Side-chain swaps in a minibinder against FliL

The starting design was a 63-residue minibinder with three helices, modelled against the flagellar protein FliL from Cellvibrio polysaccharolyticus. Every structure and binding outcome described here was computed, not measured.

Target: MEAGNPVCQPPSRHQELCEVSIRIKSVKGWLLIAMAGCMALMAGFAQASAPAAAPDGVSYITFSPLVVNYGSGPRMKYLKAEISVRVADGATATAVQHHMPLLRNGLVMLFSQQSEEAVGSPEGKESLRQQALTAINQLIHEETGQGGVVDLFFNNLILQ

Starting design: GWQRLRNHVIRVYRRKRSMSEEEKEQARQELIRILQELYDEGELSEEQVRQNYYYFYEMLYQQ

Structure prediction before any mutation:
């Protein structure tokens, strides 16, 4: 060790910006950890994600469970949703299955925006159901022109 | 904030099949920027940033 060692300075405004960048870059490290954990979940999802939809028309498509943090308070809250949609025809069923990654993303964004107060009542949960149905229908319509997502159900909705 | 996130997700989703790996990296970096803004504004926690990024990554690379 010798006199040429460049000294890392104590935290400053300069380092605050670097720490923010490091936090975001560590999201890539989280990706590896999240990928490992999510690969286990995804493997389970892939095994269970094939809906037994009837080819004749109306069918139900069950989404793999979504776990999303929500609320703006200091304590971590999460929402676990098991969702099914009822679709009016085979074209809409195909569209929902084909665009599932987009639909799941849209639901994650919706759920991330929920406050604890907004979803803490039966009325709030019903409002969330309607918003989820609207969000899915909007995405499917924008991508395919289909409008056959008739209803959305929370088979299970856990707020913790 | 949220509108920018939604627009970015949809734009990337529509183009993902034709994107090079460099373009996908650029899309991931832009997403990080958007999520950072939401985090700085208090709209997302660190965990929510991670979750939103995870679902975007899955969307981007899923066939």
């Amino acid at each position: 060790m010798e006199a040429g060692n460049p000294v890392c300075q104590p935290p400053s405004r300069h380092q605050e910006l670097c720490e923010v960048s490091i936090r975001i870059k560590s999201v890539k490290g989280w990706l590896l950890i999240a990928m490992a954990g999510c690969m286990a979940l995804m493997a389970g999802f892939a095994q269970a994600s094939a809906p037994a939809a009837a080819p004749d028309g109306v069918s139900y498509i069950t989404f793999s469970p979504l776990v999303v943090n929500y609320g703006s308070g200091p304590r971590m809250k999460y929402l676990k949703a098991e969702i099914s949609v009822r679709v009016a025809d085979g074209a809409t069923a195909t569209a929902v299955q084909h665009h599932m990654p987009l639909l799941r993303n849209g639901l994650v964004m919706l759920f991330s925006q929920q406050s604890e107060e907004a979803v803490g009542s039966p009325e709030g949960k019903e409002s969330l159901r309607q918003q989820a149905l609207t969000a899915i229908n909007q995405l499917i319509h924008e991508e395919t022109g289909q409008g056959g997502v008739v209803d959305l159900f929370f088979n299970n909705l856990i707020l913790q | 904030g949220w509108q920018r996130l939604r627009n970015h997700v949809i734009r990337v989703y529509r183009r993902k099949r034709s994107m090079s790996e460099e373009e996908k990296e650029q899309a991931r970096q832009e997403l990080i920027r958007i999520l950072q803004e939401l985090y700085d504004e208090g709209e997302l926690s660190e965990e929510q940033v991670r979750q939103n990024y995870y679902y975007f990554y899955e969307m981007l690379y899923q066939q």

The binder's first helix lay along a helical face of the target that included L102, M109 and L139, with binder R6 and R14 forming salt bridges to target E142 and E143. Its third helix reached the target strand at V67 to N69. Each step was made on the best design so far, the incumbent, and compared with it.

Step 1 combined W2→N and Y57→F. W2, in the first helix, had packed against target M109, S112 and Q113, and Y57, in the third, against target L31. Following these swaps, predicted binding was sharply reduced, and both were dropped. No reliable pose emerged. Losing the large tryptophan ring may have mattered, but the two swaps could not be separated.

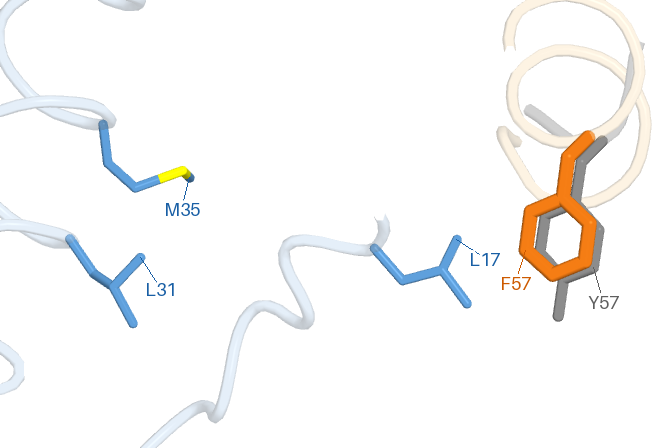
Y57→F near target L17, L31 and M35, with the old side chain gray, the new one orange and target residues blue. Each close-up shows one of several predicted models, with close polar atoms joined by dashes; the discussion ignores those that don't recur across predictions.

Step 2 made W2→L alone, again replacing the ring that met target M109, S112 and Q113. The complex was likely looser than the incumbent's, and the swap was discarded. Leucine touched only Q113, and in the shifted pose binder I10 left target L139. A smaller hydrophobic side chain apparently could not cover the same patch.

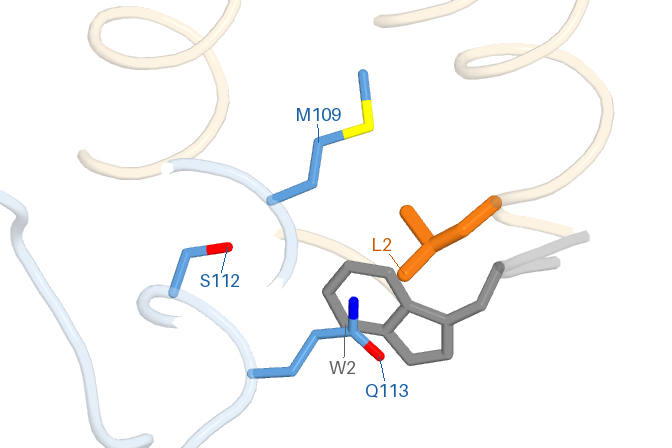
W2→L with target M109, S112 and Q113.

Step 3 was V9→Y, at a first-helix valine resting on target N105 and M109. Relative to the incumbent, this made a far poorer predicted binder, so valine stayed. The complex could not be placed with confidence, perhaps because a tyrosine ring needed more room than the site offered.

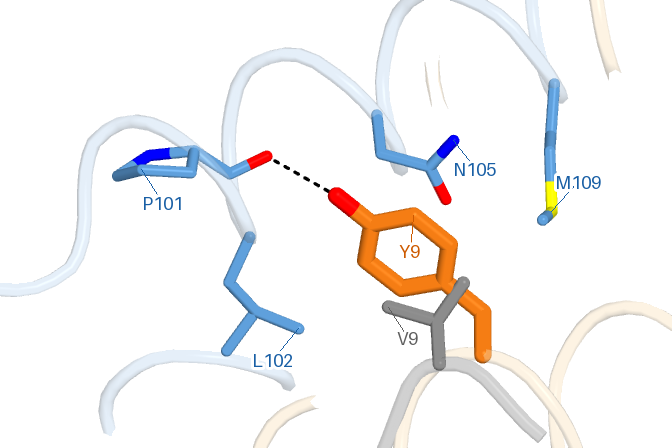
V9→Y beside target P101, L102, N105 and M109.

Step 4 was Y55→V in the third helix, where tyrosine had contacted target L66 and V108 and made a backbone hydrogen bond with N105. The swap was expected to improve binding and entered the incumbent. Valine packed against target R104, N105 and V108, while binder I32 lost target I24. The compact side chain may have let the helix settle better against the target's helix.

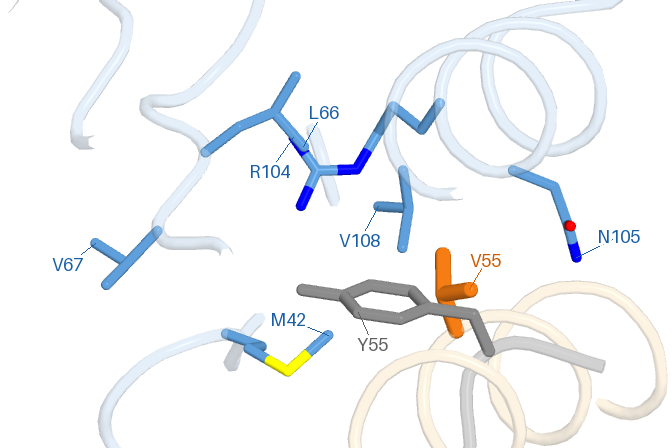
Y55→V among target M42, L66, V67, R104, N105 and V108.

Step 5 made E58→R at a third-helix position that only grazed target M42. The complex was predicted to form about as readily, and the incumbent stood. Arginine found no lasting partner, which probably explained why reversing the charge mattered little.

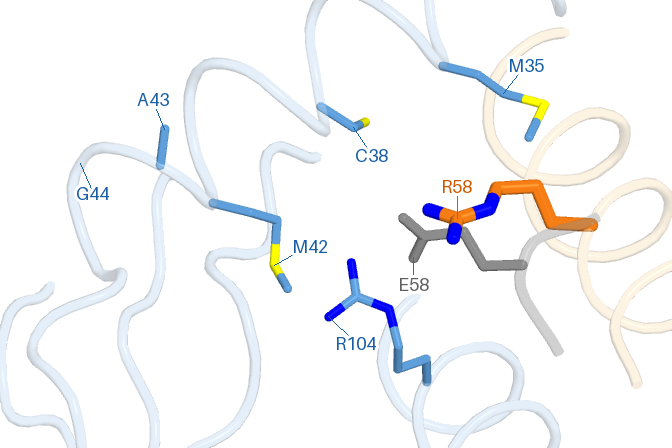
E58→R with target M35, C38, M42, A43, G44 and R104.

Step 6 was L31→A in the binder's second helix, at a residue with no consistent target contact. Following the swap, modelled binding was essentially unaltered, and it was not kept. Alanine also stayed clear of the target, although binder V9 slipped off target M109 as the pose moved.

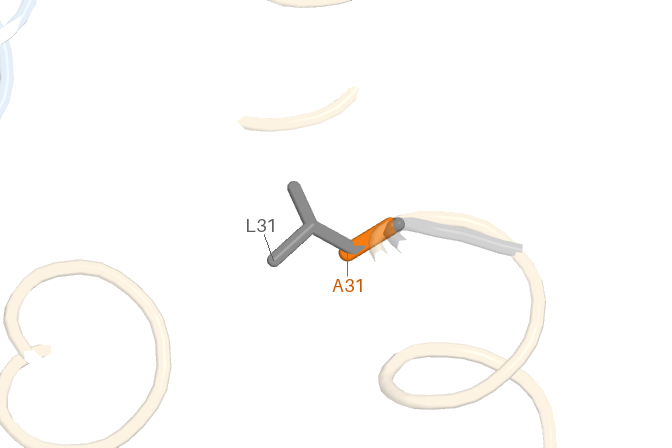
L31→A, with the old binder overlaid on the new pose and no target residue near enough to draw.

Step 7 made Y39→R, replacing a second-helix tyrosine that leaned on target I24. The complex was likely tighter, and this design became the incumbent. Arginine held no steady contact, and the shifted pose lost packing against target N69 and R104. The contacts did not explain the gain.

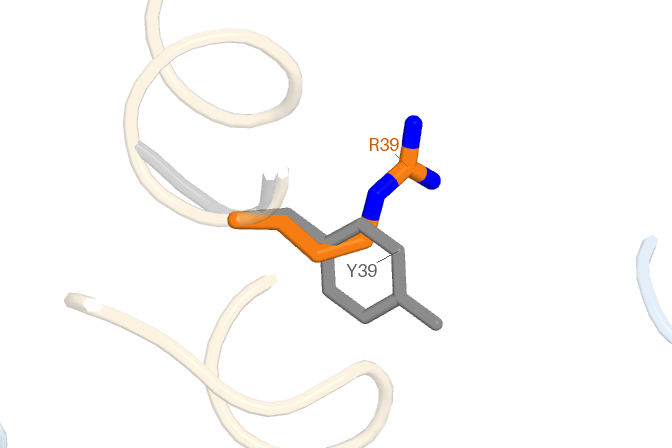
Y39→R, with the old binder superposed on the new pose and no target residue in drawing range.

Step 8 was M59→L in the third helix, where methionine lay against target P101, L102 and N105. The result was a roughly equivalent predicted binder, so methionine remained. Leucine met the same residues, suggesting that a nonpolar side chain of similar size could do the same job.

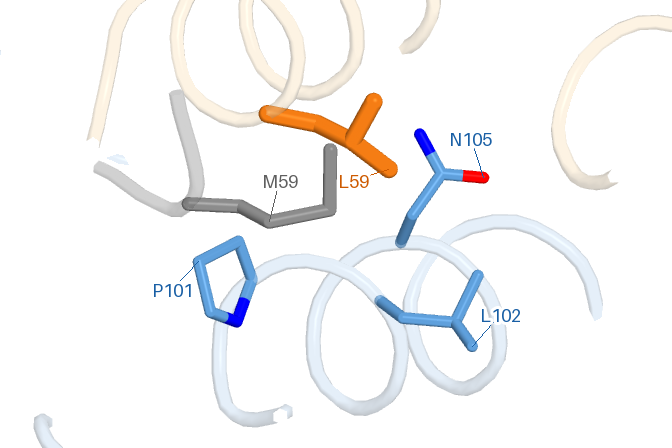
M59→L against target P101, L102 and N105.

Step 9 made Q48→T. This third-helix glutamine had packed on target N69 and hydrogen-bonded to the backbone of S112. The swap was expected to leave binding much as it was and was not adopted. Threonine touched S112 without the hydrogen bond. A new bond from the backbone of binder G42 to target S72 may have compensated.

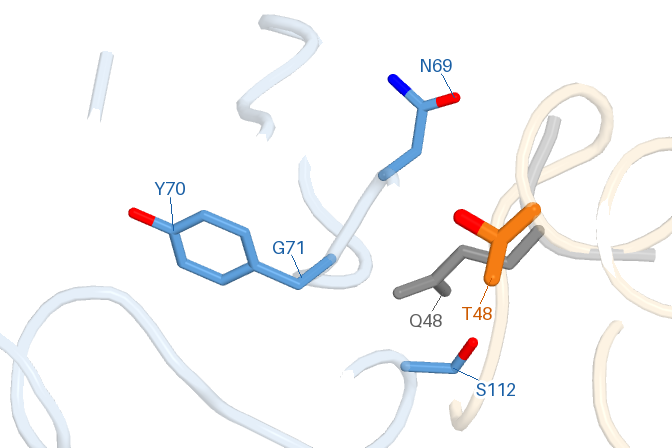
Q48→T near target N69, Y70, G71 and S112.

Step 10 was Q51→M, at a third-helix glutamine that touched target V68 and hydrogen-bonded to the backbone of V67 and N69. The modelled complex formed about as readily, leaving the incumbent in place. Methionine could not make those bonds but packed on V68 and N69, and binder E47 regained target N69. The added packing may have offset the loss.

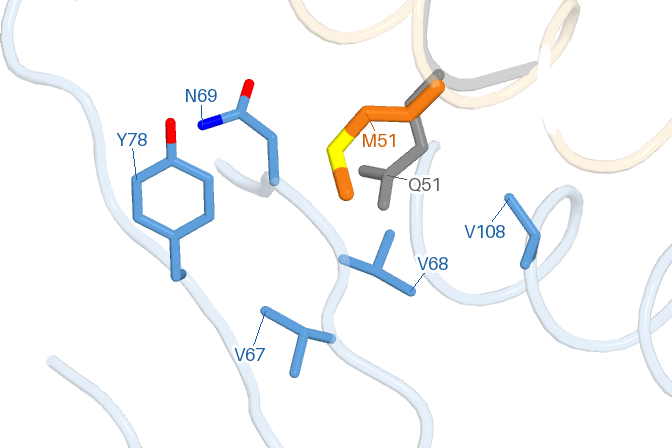
Q51→M with target V67, V68, N69, Y78 and V108.

Step 11 made W2→M, with the tryptophan now resting on target M109 and Q113. Predicted binding was greatly reduced, and the swap was rejected. Methionine reached the same residues, so the identity of its partners did not explain the drop. A thin, flexible chain plausibly buried less surface than the broad, rigid ring.

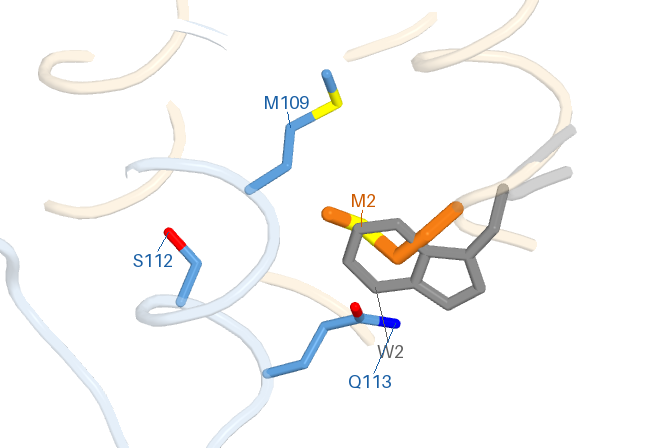
W2→M beside target M109, S112 and Q113.

Step 12 paired Y13→W with N52→L. Y13, in the first helix, had packed on target H99 and L102 and hydrogen-bonded to H99. N52, in the third, had hydrogen-bonded to target S112. The new complex was likely tighter, and both swaps were carried forward. W13 covered target H99, P101 and L102, while L52 met V108 and M109, and binder Q51 also gained target V108. Nonpolar packing seemed to outweigh the lost hydrogen bonds, though neither swap could be credited alone.

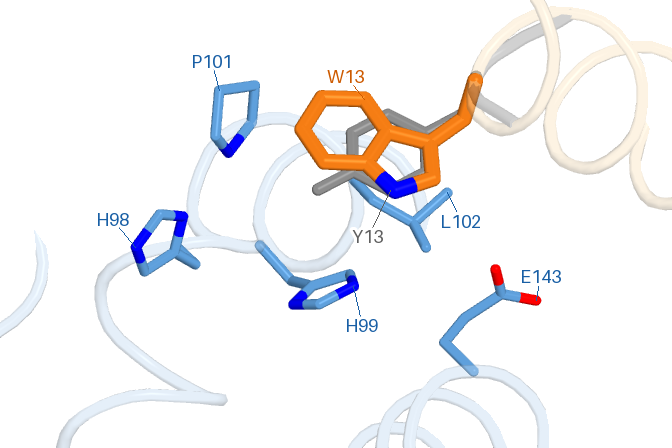
Y13→W with target H98, H99, P101, L102 and E143, the old binder overlaid on the new pose.

Step 13 was Y54→N, at a third-helix position that by then had no persistent target contact. Relative to the incumbent, it gave a comparable predicted binder and was set aside. Asparagine made no steady contact either, so the ring had probably contributed little in this pose.

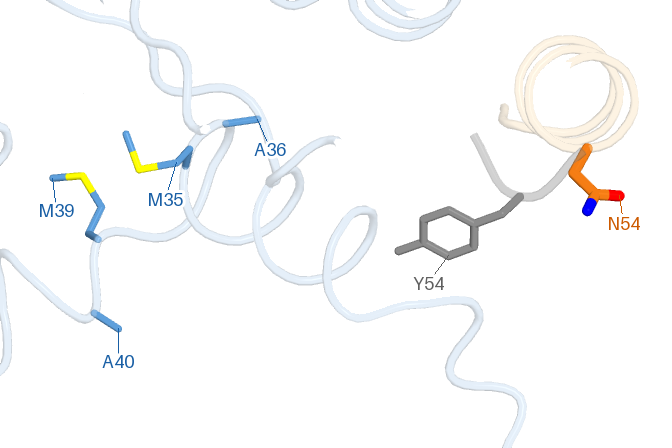
Y54→N near target M35, A36, M39 and A40.

Step 14 combined R6→Y and K24→E. R6, in the first helix, had formed a salt bridge with target E142, while K24, in the second, had no regular partner. The pair was expected to weaken binding, and neither was kept. Tyrosine packed on target L139 and hydrogen-bonded to E142, and E24 stayed off the target. Losing the charge pairing was a plausible cause, but an effect of K24→E could not be excluded.

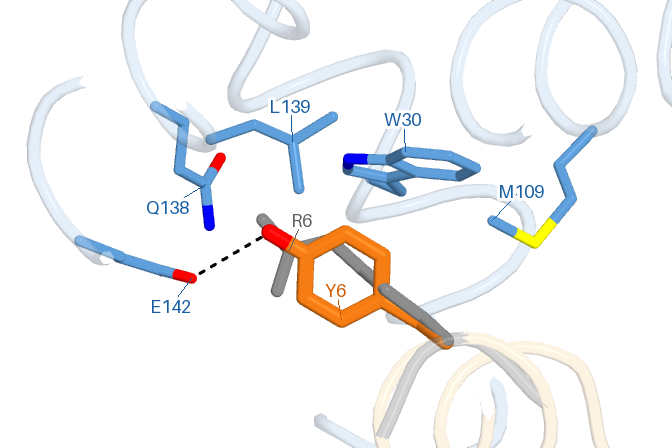
R6→Y with target W30, M109, Q138, L139 and E142, the old binder superposed on the new pose.

Step 15 made M59→F, where methionine now touched target P101 and L102. The complex was predicted to form far less readily, so the incumbent stood. Phenylalanine kept those partners, but the pose moved and binder Q51 lost target V108. Since leucine had been tolerated earlier, the bulk and stiffness of the ring were the likely problem.

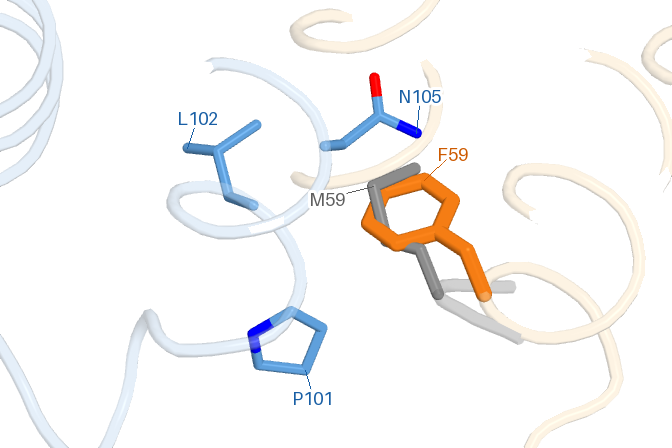
M59→F against target P101, L102 and N105.

Step 16 was W2→A, removing the ring from target M109 and Q113. Following the swap, computed binding fell steeply, and it was discarded. Alanine held no stable contact, and binder Q51 lost its bond to the backbone of target V67. The ring may therefore have helped position the whole binder.

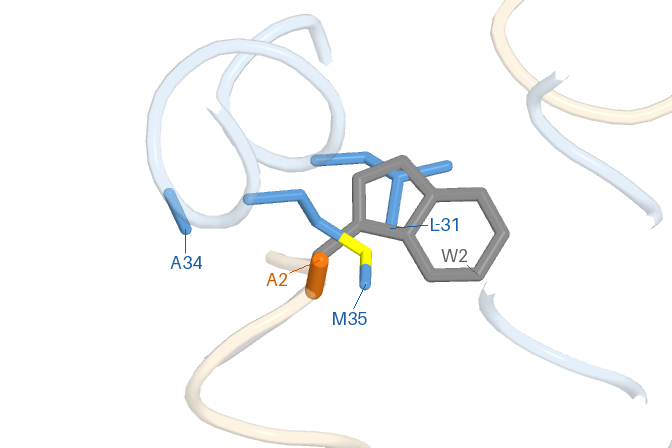
W2→A with target L31, A34 and M35, the old binder laid over the new pose.

Step 17 combined L52→F and F56→V in the third helix. L52 had packed on target V108 and M109, and F56 had only brushed N105. The complex was likely much looser than the incumbent's, and both swaps were dropped. F52 additionally reached target S112, and V56 still just skimmed N105. However, binder Q48 lost its bond to the S112 backbone, and binder V55 left target V108. The larger ring at 52 may have displaced its neighbours, or shrinking 56 may have unsettled the binder's own packing.

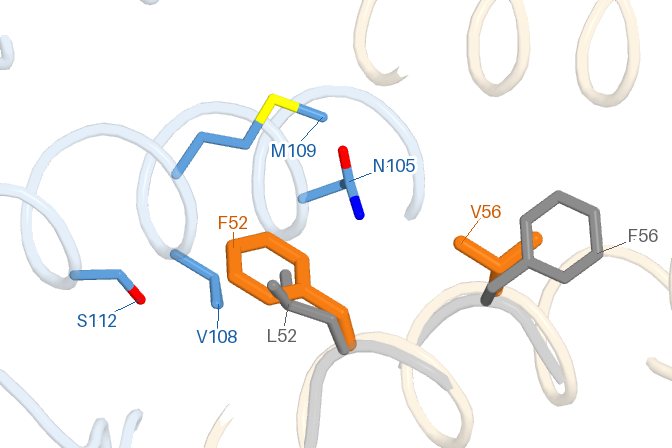
L52→F and F56→V with target N105, V108, M109 and S112, the old binder overlaid on the new pose.

Step 18 made W2→K, again replacing the tryptophan on target M109 and Q113. This gave a far poorer predicted binder and was not kept. Lysine touched only Q113, and binder Q51 again lost its bond to target V67. Like the other replacements, it lacked the broad aromatic face that seemed to suit this patch.

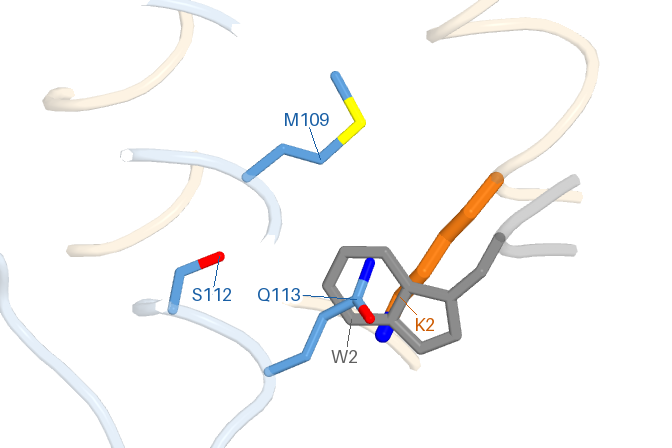
W2→K near target M109, S112 and Q113.

Step 19 repeated Q51→M on the newer incumbent, where glutamine bonded to the backbone of target V67 and N69 and packed on V68 and V108. The swap was expected to weaken binding, and glutamine stayed. Methionine packed on V68, N69 and V108 without the hydrogen bonds. Unlike in step 10, no contact was gained elsewhere, which may explain why the same swap carried a cost here.

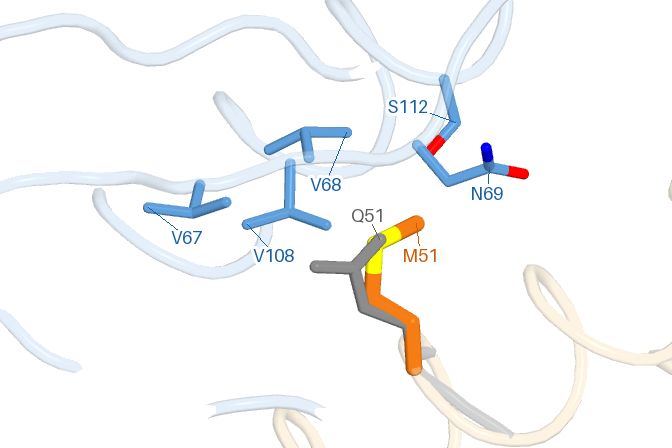
Q51→M with target V67, V68, N69, V108 and S112, the old binder superposed on the new pose.

The best design was the one from step 12, carrying Y13→W, Y39→R, N52→L and Y55→V. It had a confidently modelled interface and was predicted to bind far better than the starting design.

Final design: GWQRLRNHVIRVWRRKRSMSEEEKEQARQELIRILQELRDEGELSEEQVRQLYYVFYEMLYQQ

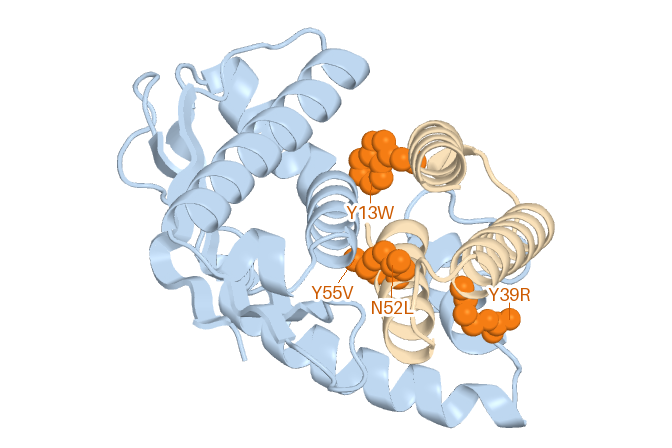
The final complex, with the target pale blue, the binder pale orange and side chains that differ from the start as orange spheres.

For this target, the predictions favored well-fitted nonpolar side chains along the helical face from H99 to Q113. They favored tryptophan at binder position 2, over target M109 and Q113, above every alternative tried. Small valines suited binder positions 9 and 55, beside target N105, and methionine or leucine suited 59, against target P101 and L102. Binder W13 and L52 were favored as a pair, covering the target patches around L102 and V108.

Around that packing, the favored design kept binder Q51 bonded to the backbone of the target strand, and binder R6 and R14 paired with target E142 and E143, though R14 was never varied and R6 never alone. Binder R39 was favored for no evident reason at the interface, while the swaps at 31, 48, 54 and 58 mattered little. The predictions argued against replacing W2, putting tyrosine at 9 or 55 or phenylalanine at 59, and combining F52 with V56 or Y6 with E24.